Biochemist: The target is the ubiquinone/menaquinone biosynthesis C-methylase UbiE from Pseudomonadota.

Target sequence: MLDLGSGVGTSIPWVKRYLPNAQLTCADVSERSLEVAQSRFPDSSRFVHFDGHTLPFEQGEFNLAYAMCVFHHIDHAEHVHLLGELKRVVGPRGTVVIFEHNPLNPLTVRAVNTCEFDVNAKLITARNMKRACLDAGFSDVVVRFRIFFPHMLAKLRPLEKYLSHVPLGAQYAVYASAA

Starting nanobody, numbered sequentially: QVQLVESGGGLVQPGGSLRLSCAASGSDFSKKRMGWYRQAPGKQRELVAHIGRFGVPIYADSVKGRFTISRDNAKNTVYLQMNSLKPEDTAVYYCNERSGSNYNVYNVENDPDSSWGQGTQVTVSS

Structure prediction before any mutation:
């Protein structure tokens, strides 16, 4: 599976814990981030640099690709092309999952605007992300919202599974496949 | 054409120190990932230390705390300071330069994006 925009390897411990047999490839545009990720996890994953436009992988090389909070750092005019590359590398039977902050949640917008790590973030609505996936040629595109309840309301978090279609969660996931 | 020239090997007593140097030419050294690998007779080549273009090091567990990798981009040279040497450190030490998109430091012997030096012998013996 492919982790697009893997950064310093934040997802690697999670993948190793919950999917120990998965072969993870981490791709990023930042050579510095890849160097740090490799130092932290030298034999856990394949680390690959790319130019931000063309993924250096064959068609259908992966069955799953995901991007966690990556697209809000990318010029919106380039989203469709990069999603097309993701579609190419997962092939006609593969799935792409995009996780992003939800700009319709005011607490999320406030948190992003005060976060040093998201200084240049341009938040993307779930509607616009779904449209970009459809424009890239995915035909089966599903949106799920998550993280509805802040710390003060954490007792209500078990109810979030019933709210996944309500567009008020702090984050959303877009599941895209060629059907 | 990339050329890598190792120096600084030799015979040393257990507990002694050596400093290996690898001078690179024919490439933009500041953009390359550099490493030291070693091969003892009858064994496969193994990672000793790696340093990326931003100076972040990786060490094999067997050498952590004893060896230090560093680079000098002004001199196009990578160094391996080897302290507290042991007989099991006896091997031919190879300088490696990596380019391309693949950042893996293991199983690089047949990688087409790797360039190798000729090697320098390090012998740790009483």
């Amino acid at each position: 599976m492919l982790d697009l925009g893997s950064g310093v390897g934040t997802s690697i411990p999670w993948v190793k814990r919950y999917l120990p047999n998965a072969q993870l490839t981490c791709a990023d545009v930042s050579e510095r981030s890849l160097e740090v990720a490799q130092s932290r996890f030298p034999d856990s994953s394949r680390f690959v640099h790319f130019d931000g436009h063309t993924l250096p992988f064959e068609q259908g090389e992966f069955n799953l690709a995901y991007a966690m909070c990556v697209f809000h750092h990318i010029d919106h005019a380039e989203h469709v092309h990069l999603l097309g590359e993701l579609k190419r590398v997962v092939g006609p039977r593969g799935t792409v999952v995009i996780f992003e902050h939800n700009p319709l949640n005011p607490l999320t917008v406030r948190a992003v605007n005060t976060c040093e790590f998201d200084v240049n973030a341009k938040l993307i609505t779930a509607r616009n992300m779904k449209r970009a996936c459809l424009d890239a040629g995915f035909s089966d595109v599903v949106v799920r919202f998550r993280i509805f309840f802040p710390h003060m309301l954490a007792k209500l978090r078990p109810l979030e599974k019933y709210l996944s279609h309500v567009p008020l969660g702090a984050q959303y996931a877009v599941y895209a496949s060629a059907a | 054409q990339v050329q890598l020239v190792e120096s600084g090997g030799g015979l040393v007593q257990p507990g002694g120190s050596l400093r290996l140097s690898c001078a690179a030419s024919g490439s933009d050294f500041s953009k390359k990932r550099m490493g030291w690998y070693r091969q003892a007779p009858g064994k496969q080549r193994e990672l000793v230390a790696h340093i990326g273009r931003f100076g972040v090091p990786i060490y094999a567990d067997s050498v952590k705390g004893r060896f230090t990798i560093s680079r000098d981009n002004a001199k196009n040279t990578v160094y391996l300071q080897m302290n507290s040497l042991k007989p099991e450190d006896t091997a031919v030490y190879y300088c490696n330069e990596r380019s391309g998109s693949n950042y893996n430091v293991y199983n690089v012997e047949n990688d087409p994006d790797s360039s190798w030096g000729q090697g320098t012998q390090v012998t740790v013996s009483s």

Structural biologist: All structures and binding outcomes here are a computational model's assessment of predicted interfaces, not measurements.

Biochemist: What does R53→D + F54→N + Y103→T do to the nanobody?

Structural biologist: Predicted affinity falls sharply, and the model cannot place the binder reliably. In the starting design, R53 in CDR2 forms a salt bridge with the target's E31, and F54 rests against its helical residues E31, R32 and E35. Y103 in CDR3 hydrogen-bonds to E31 and lies against L34, F47 and H49. Putting an acid near E31 and removing both rings could each do harm. The starting design remains our template, the best so far.

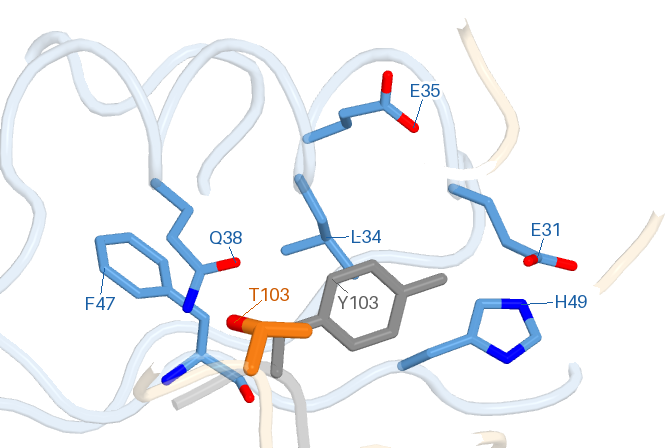
Y103→T laid onto the earlier pose near target E31, L34, F47 and H49, with the old side chain gray, the new one orange and target residues blue. The close-ups each come from a single predicted structure, whose polar contacts are dashed; the description keeps to bonds found in a majority of the models.

Biochemist: What about S101→R, in CDR3?

Structural biologist: It is superior by the score and becomes the template. Serine touches the target's H49, and their backbones share a hydrogen bond. Arginine keeps both interactions and also reaches target V48 and P56. No salt bridge appears, so the benefit probably comes from its long side chain covering more surface.

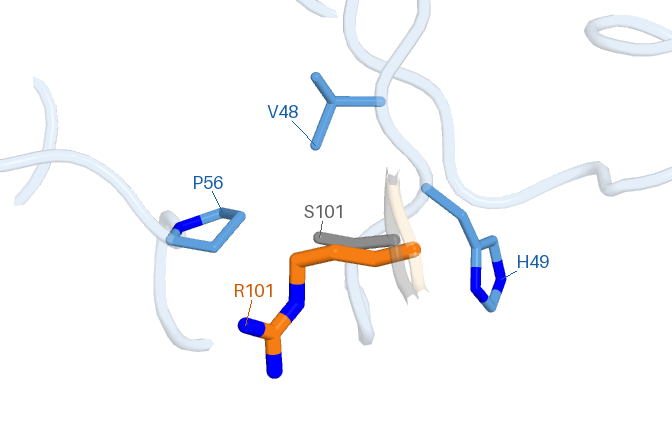
S101→R with target V48, H49 and P56.

Biochemist: How does G55→Y + R101→S + N104→L compare?

Structural biologist: The predicted effect is negative, so the template stays. Serine at 101 gives up arginine's packing, which likely explains some of the loss. Also, G55 bonds through its backbone to the target's E35, whereas tyrosine only grazes that residue. Position 104 just brushes target Q38 with either side chain.

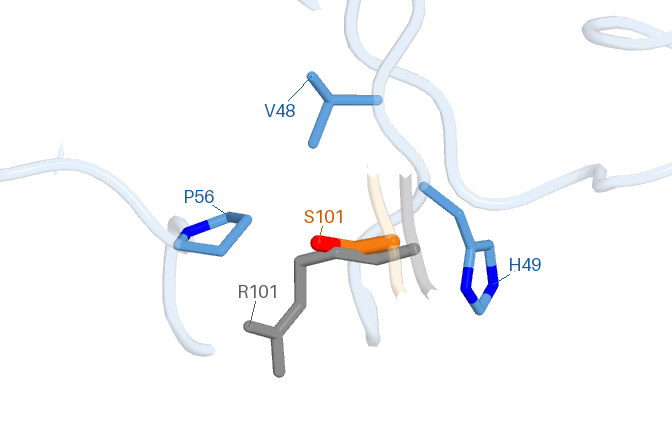
R101→S with target V48, H49 and P56.

Biochemist: And R101→F alone?

Structural biologist: That is far inferior by the score, with no dependable binding arrangement, and R101 stays. Since serine and arginine both fit beside the target's V48 and H49, I infer that this spot accepts a small or flexible polar side chain more readily than a rigid ring.

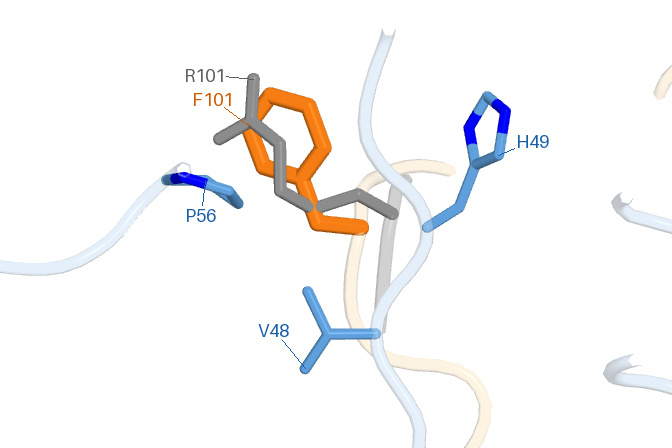
R101→F with target V48, H49 and P56.

Biochemist: What happens with P57→Y + I58→N + N102→Y?

Structural biologist: Predicted affinity drops steeply, and none of these is kept. In the template, P57's backbone bonds to the target's S39, I58 leans on Q38 and S39, and N102 skims F47. The variant's placement is too uncertain to assign blame, though losing proline's rigidity or crowding in two rings could disturb the loops.

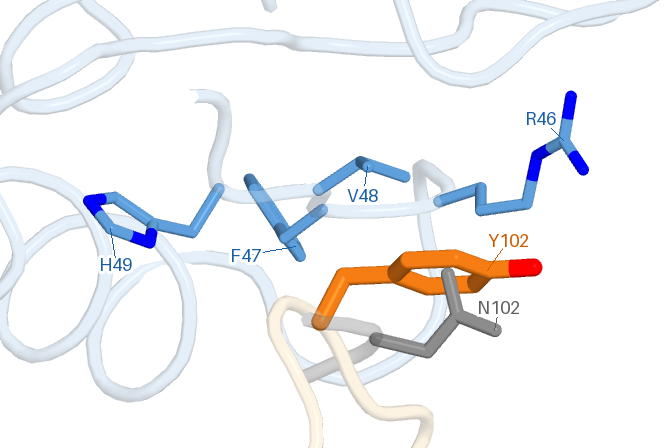
N102→Y laid onto the earlier pose, with target R46, F47, V48 and H49.

Biochemist: Does N102→S make a difference?

Structural biologist: The score is essentially level, so the template keeps N102. Both small polar residues make only glancing contact with the target's F47, suggesting that the amide contributes little. The binder's neighboring Y103 gains packing on target Q38, without evident benefit.

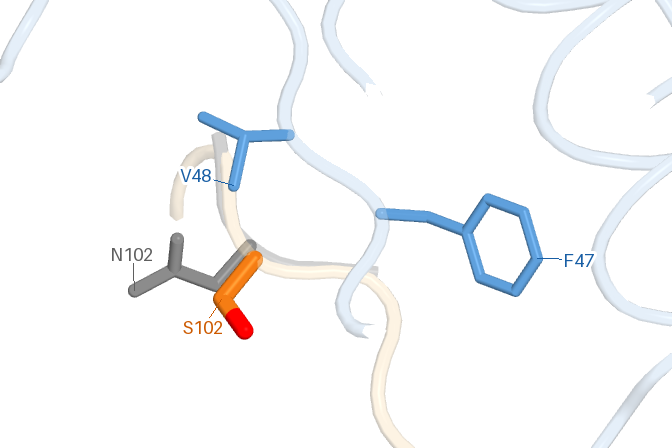
N102→S with target F47 and V48.

Biochemist: Where does F54→Y + V56→Y + Y106→S leave us?

Structural biologist: Predicted affinity rises, and all three enter the template. Y54 preserves phenylalanine's contacts with the target's E31, R32 and E35, while Y56 extends valine's packing from E35 to V36. In CDR3, S106 loses the ring's packing on target P42 and D43 but still hydrogen-bonds to D43.

Elsewhere, the binder's I58 reaches P42 and its N104 bonds to the target backbone at S45 and F47, although Y103 loses its hydrogen bond to E31. The loops may be settling in better, but no single change can claim the credit.

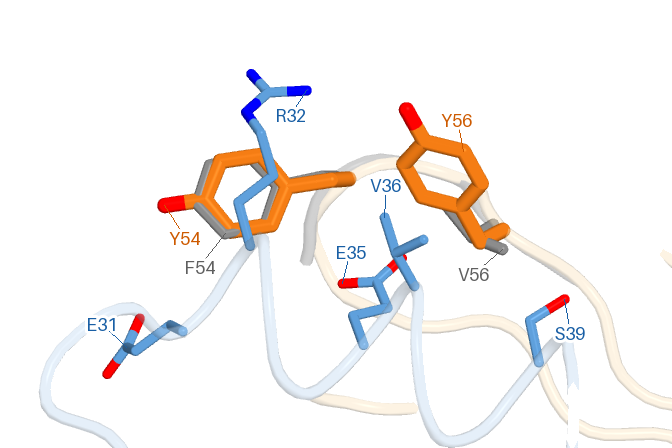
F54→Y + V56→Y with target E31, R32, E35, V36 and S39.

Biochemist: What does N104→R give?

Structural biologist: About the same score, so it is not adopted. Asparagine's short amide suits bonding to the target backbone at S45 and F47, and it rests on R46. With arginine the nanobody docks differently, and residue 104 lies loosely near target V29, H73, I74 and D75. A similar score in another pose does not show that arginine fits the original site.

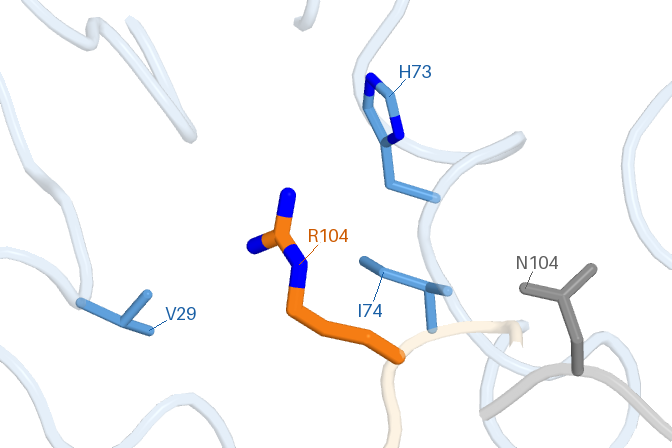
N104→R with the old binder laid onto the new pose, beside target V29, H73 and I74.

Biochemist: How about Y56→K + R101→I + N102→F?

Structural biologist: The predicted effect is strongly negative, with no trustworthy pose, and the template holds. This replaces the ring lying on the target's E35 and V36, the arginine spanning V48, H49 and P56, and the small residue near F47. Stiff, hydrophobic isoleucine at 101 may share phenylalanine's difficulty there, but this step cannot separate the causes.

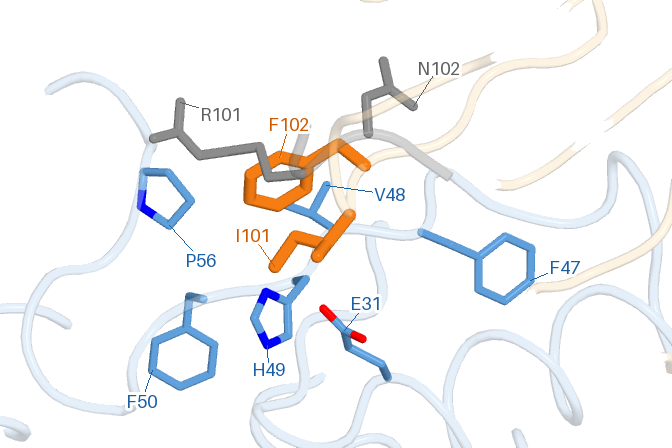
R101→I + N102→F laid onto the earlier pose, with target E31, F47, V48, H49, F50 and P56.

Biochemist: And the nanobody's H50→N, in CDR2?

Structural biologist: Predicted affinity hardly moves, and H50 stays. Histidine and asparagine both sit at the fringe of the target's Q38, so there seems little to gain or lose in this swap.

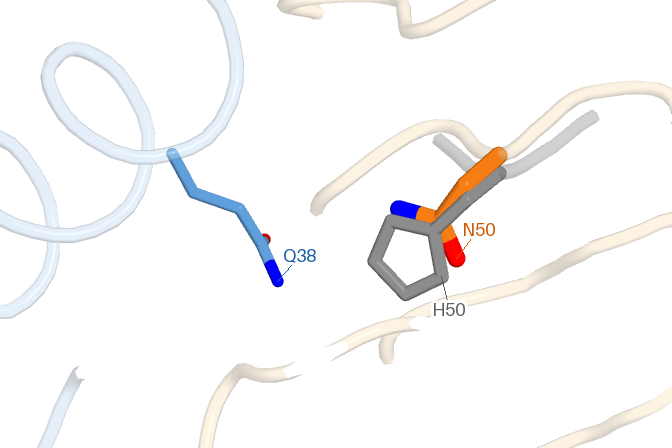
Binder H50→N with target Q38.

Biochemist: What comes of V105→S, in CDR3?

Structural biologist: It is much inferior by the score and is dropped. Valine touches the target's Q38 and D43 only lightly, yet with serine the binder shifts to another pose, where residue 105 has no lasting partner. Such light contacts don't explain the size of the loss. Perhaps the branched valine helps shape the loop.

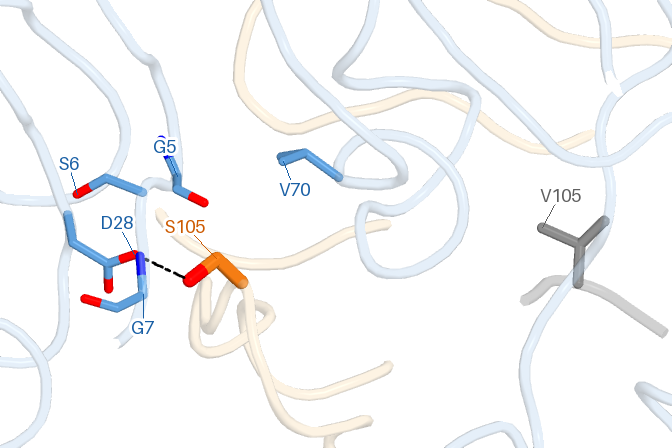
V105→S with the old binder laid onto the new pose, beside target G5, S6, G7, D28 and V70.

Biochemist: What if position 56 goes back, Y56→V?

Structural biologist: The predicted effect is neutral, and the template retains Y56. Valine keeps the backbone bond and packing with the target's E35 but misses V36. The binder's I58 loses target P42, while Y103 regains its bond to E31 and packing on H49. This suggests that the earlier triple change owes more to Y54, S106 or both than to Y56.

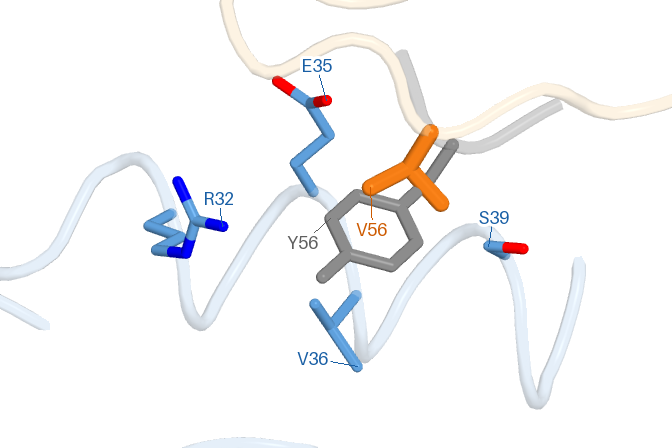
Y56→V with target R32, E35, V36 and S39.

Biochemist: How does I58→N fare by itself?

Structural biologist: Predicted affinity goes up, making this the new template. Isoleucine packs against the target's Q38, S39 and P42. Asparagine concentrates on Q38, adding a hydrogen bond, and the binder's Y103 comes to rest on target H49. Amides can both donate and accept hydrogen bonds, so a polar partner probably suits that glutamine better than a hydrocarbon does. The same change was in the poorly scoring trio with P57→Y and N102→Y, which now casts suspicion on those tyrosines.

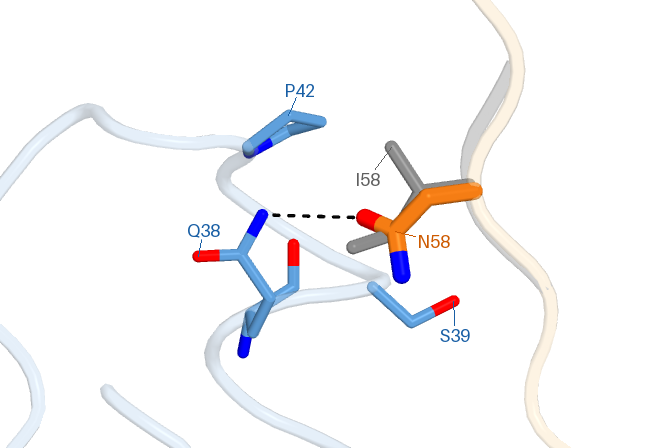
I58→N with target Q38, S39 and P42.

Biochemist: What is the result of Y56→D?

Structural biologist: A large fall in predicted affinity, with no convincing docked structure, so Y56 stays. In this template it hydrogen-bonds to the target's R32 and lies across E35 and V36, with its backbone bonded to E35. Valine was tolerated, so losing the ring is unlikely to be the whole reason. More plausibly, aspartate's negative charge is unwelcome beside E35.

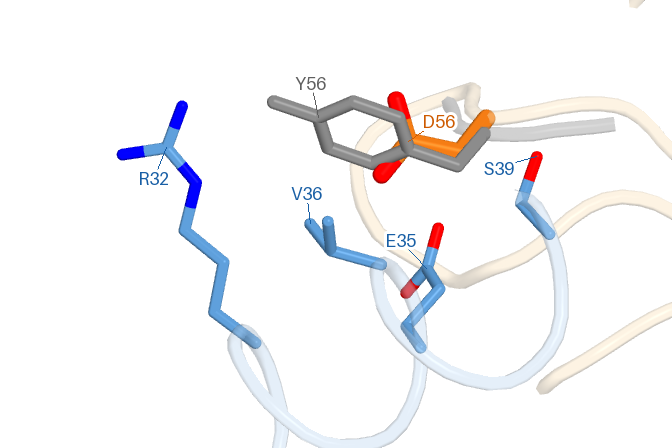
Y56→D laid onto the earlier pose, with target R32, E35, V36 and S39.

Biochemist: And Y103→W?

Structural biologist: The predicted effect is heavily negative, the pose becomes uncertain, and the template is unchanged. Y103 nestles among the target's E31, L34, F47 and H49, where helix meets strand, and pairs its backbone with F47's. Tryptophan is aromatic too, but its double ring may be too broad for that space.

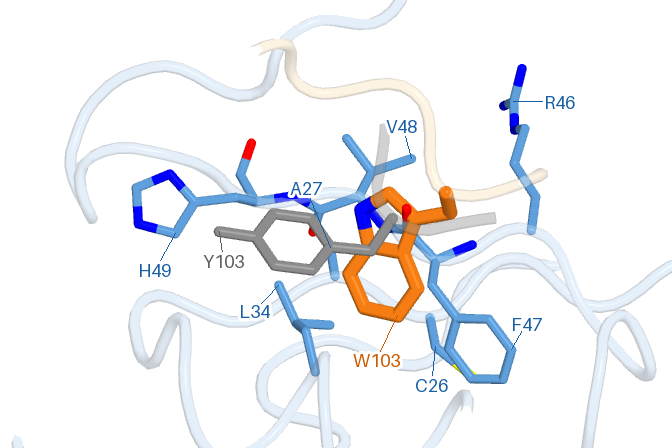
Y103→W laid onto the earlier pose, with target L34, R46, F47, V48 and H49.

Biochemist: What does Y56→F do?

Structural biologist: It scores on a par with the template, which keeps tyrosine. Without the hydroxyl, the hydrogen bond to the target's R32 disappears, but the ring packs against R32, E35 and V36, and the backbone bond to E35 persists. Together with the valine result, this suggests that uncharged packing is enough here.

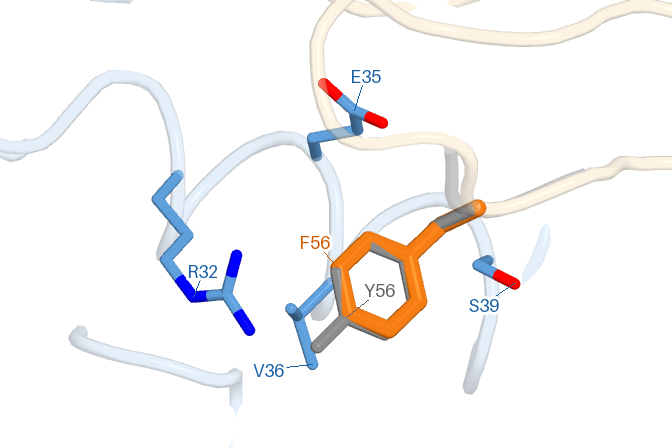
Y56→F with target R32, E35, V36 and S39.

Biochemist: Which design is best overall?

Structural biologist: The one carrying F54→Y + V56→Y + I58→N + S101→R + Y106→S. It is far superior to the start by the score, and its interface is predicted with confidence.

Final sequence: QVQLVESGGGLVQPGGSLRLSCAASGSDFSKKRMGWYRQAPGKQRELVAHIGRYGYPNYADSVKGRFTISRDNAKNTVYLQMNSLKPEDTAVYYCNERSGRNYNVSNVENDPDSSWGQGTQVTVSS

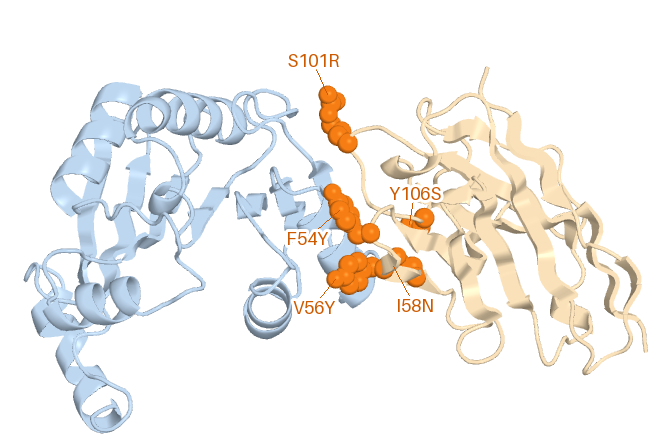
The whole final complex, with the target pale blue, the binder pale orange and side chains that differ from the start as orange spheres.

Biochemist: So what does this target want from a binder?

Structural biologist: The predictions favor CDR2 lying along the target's helix, with backbone bonds from binder residues 53 through 56 to E35, and from P57 to S39. The best design has a positive R53 facing E31 and an aromatic ring at 54, though neither is tested alone. Position 56 takes tyrosine, phenylalanine or valine, and asparagine is preferred over isoleucine at 58, opposite Q38.

For CDR3, they favor backbone pairing with the target strand at F47 and H49, a long, flexible arginine at 101, tyrosine at 103 and valine at 105. The small polar N104 and S106 supply hydrogen bonds around target D43, and N104 also holds the backbone of S45 and F47. Binder positions 50 and 102 tolerate the small polar replacements tried.

The predictions argue against an acid at 56, phenylalanine at 101, tryptophan at 103 and serine at 105. Arginine at 104 changes the pose for no predicted gain. Rings at 55, 57 and 102 are suspect too, but they appear only alongside other changes.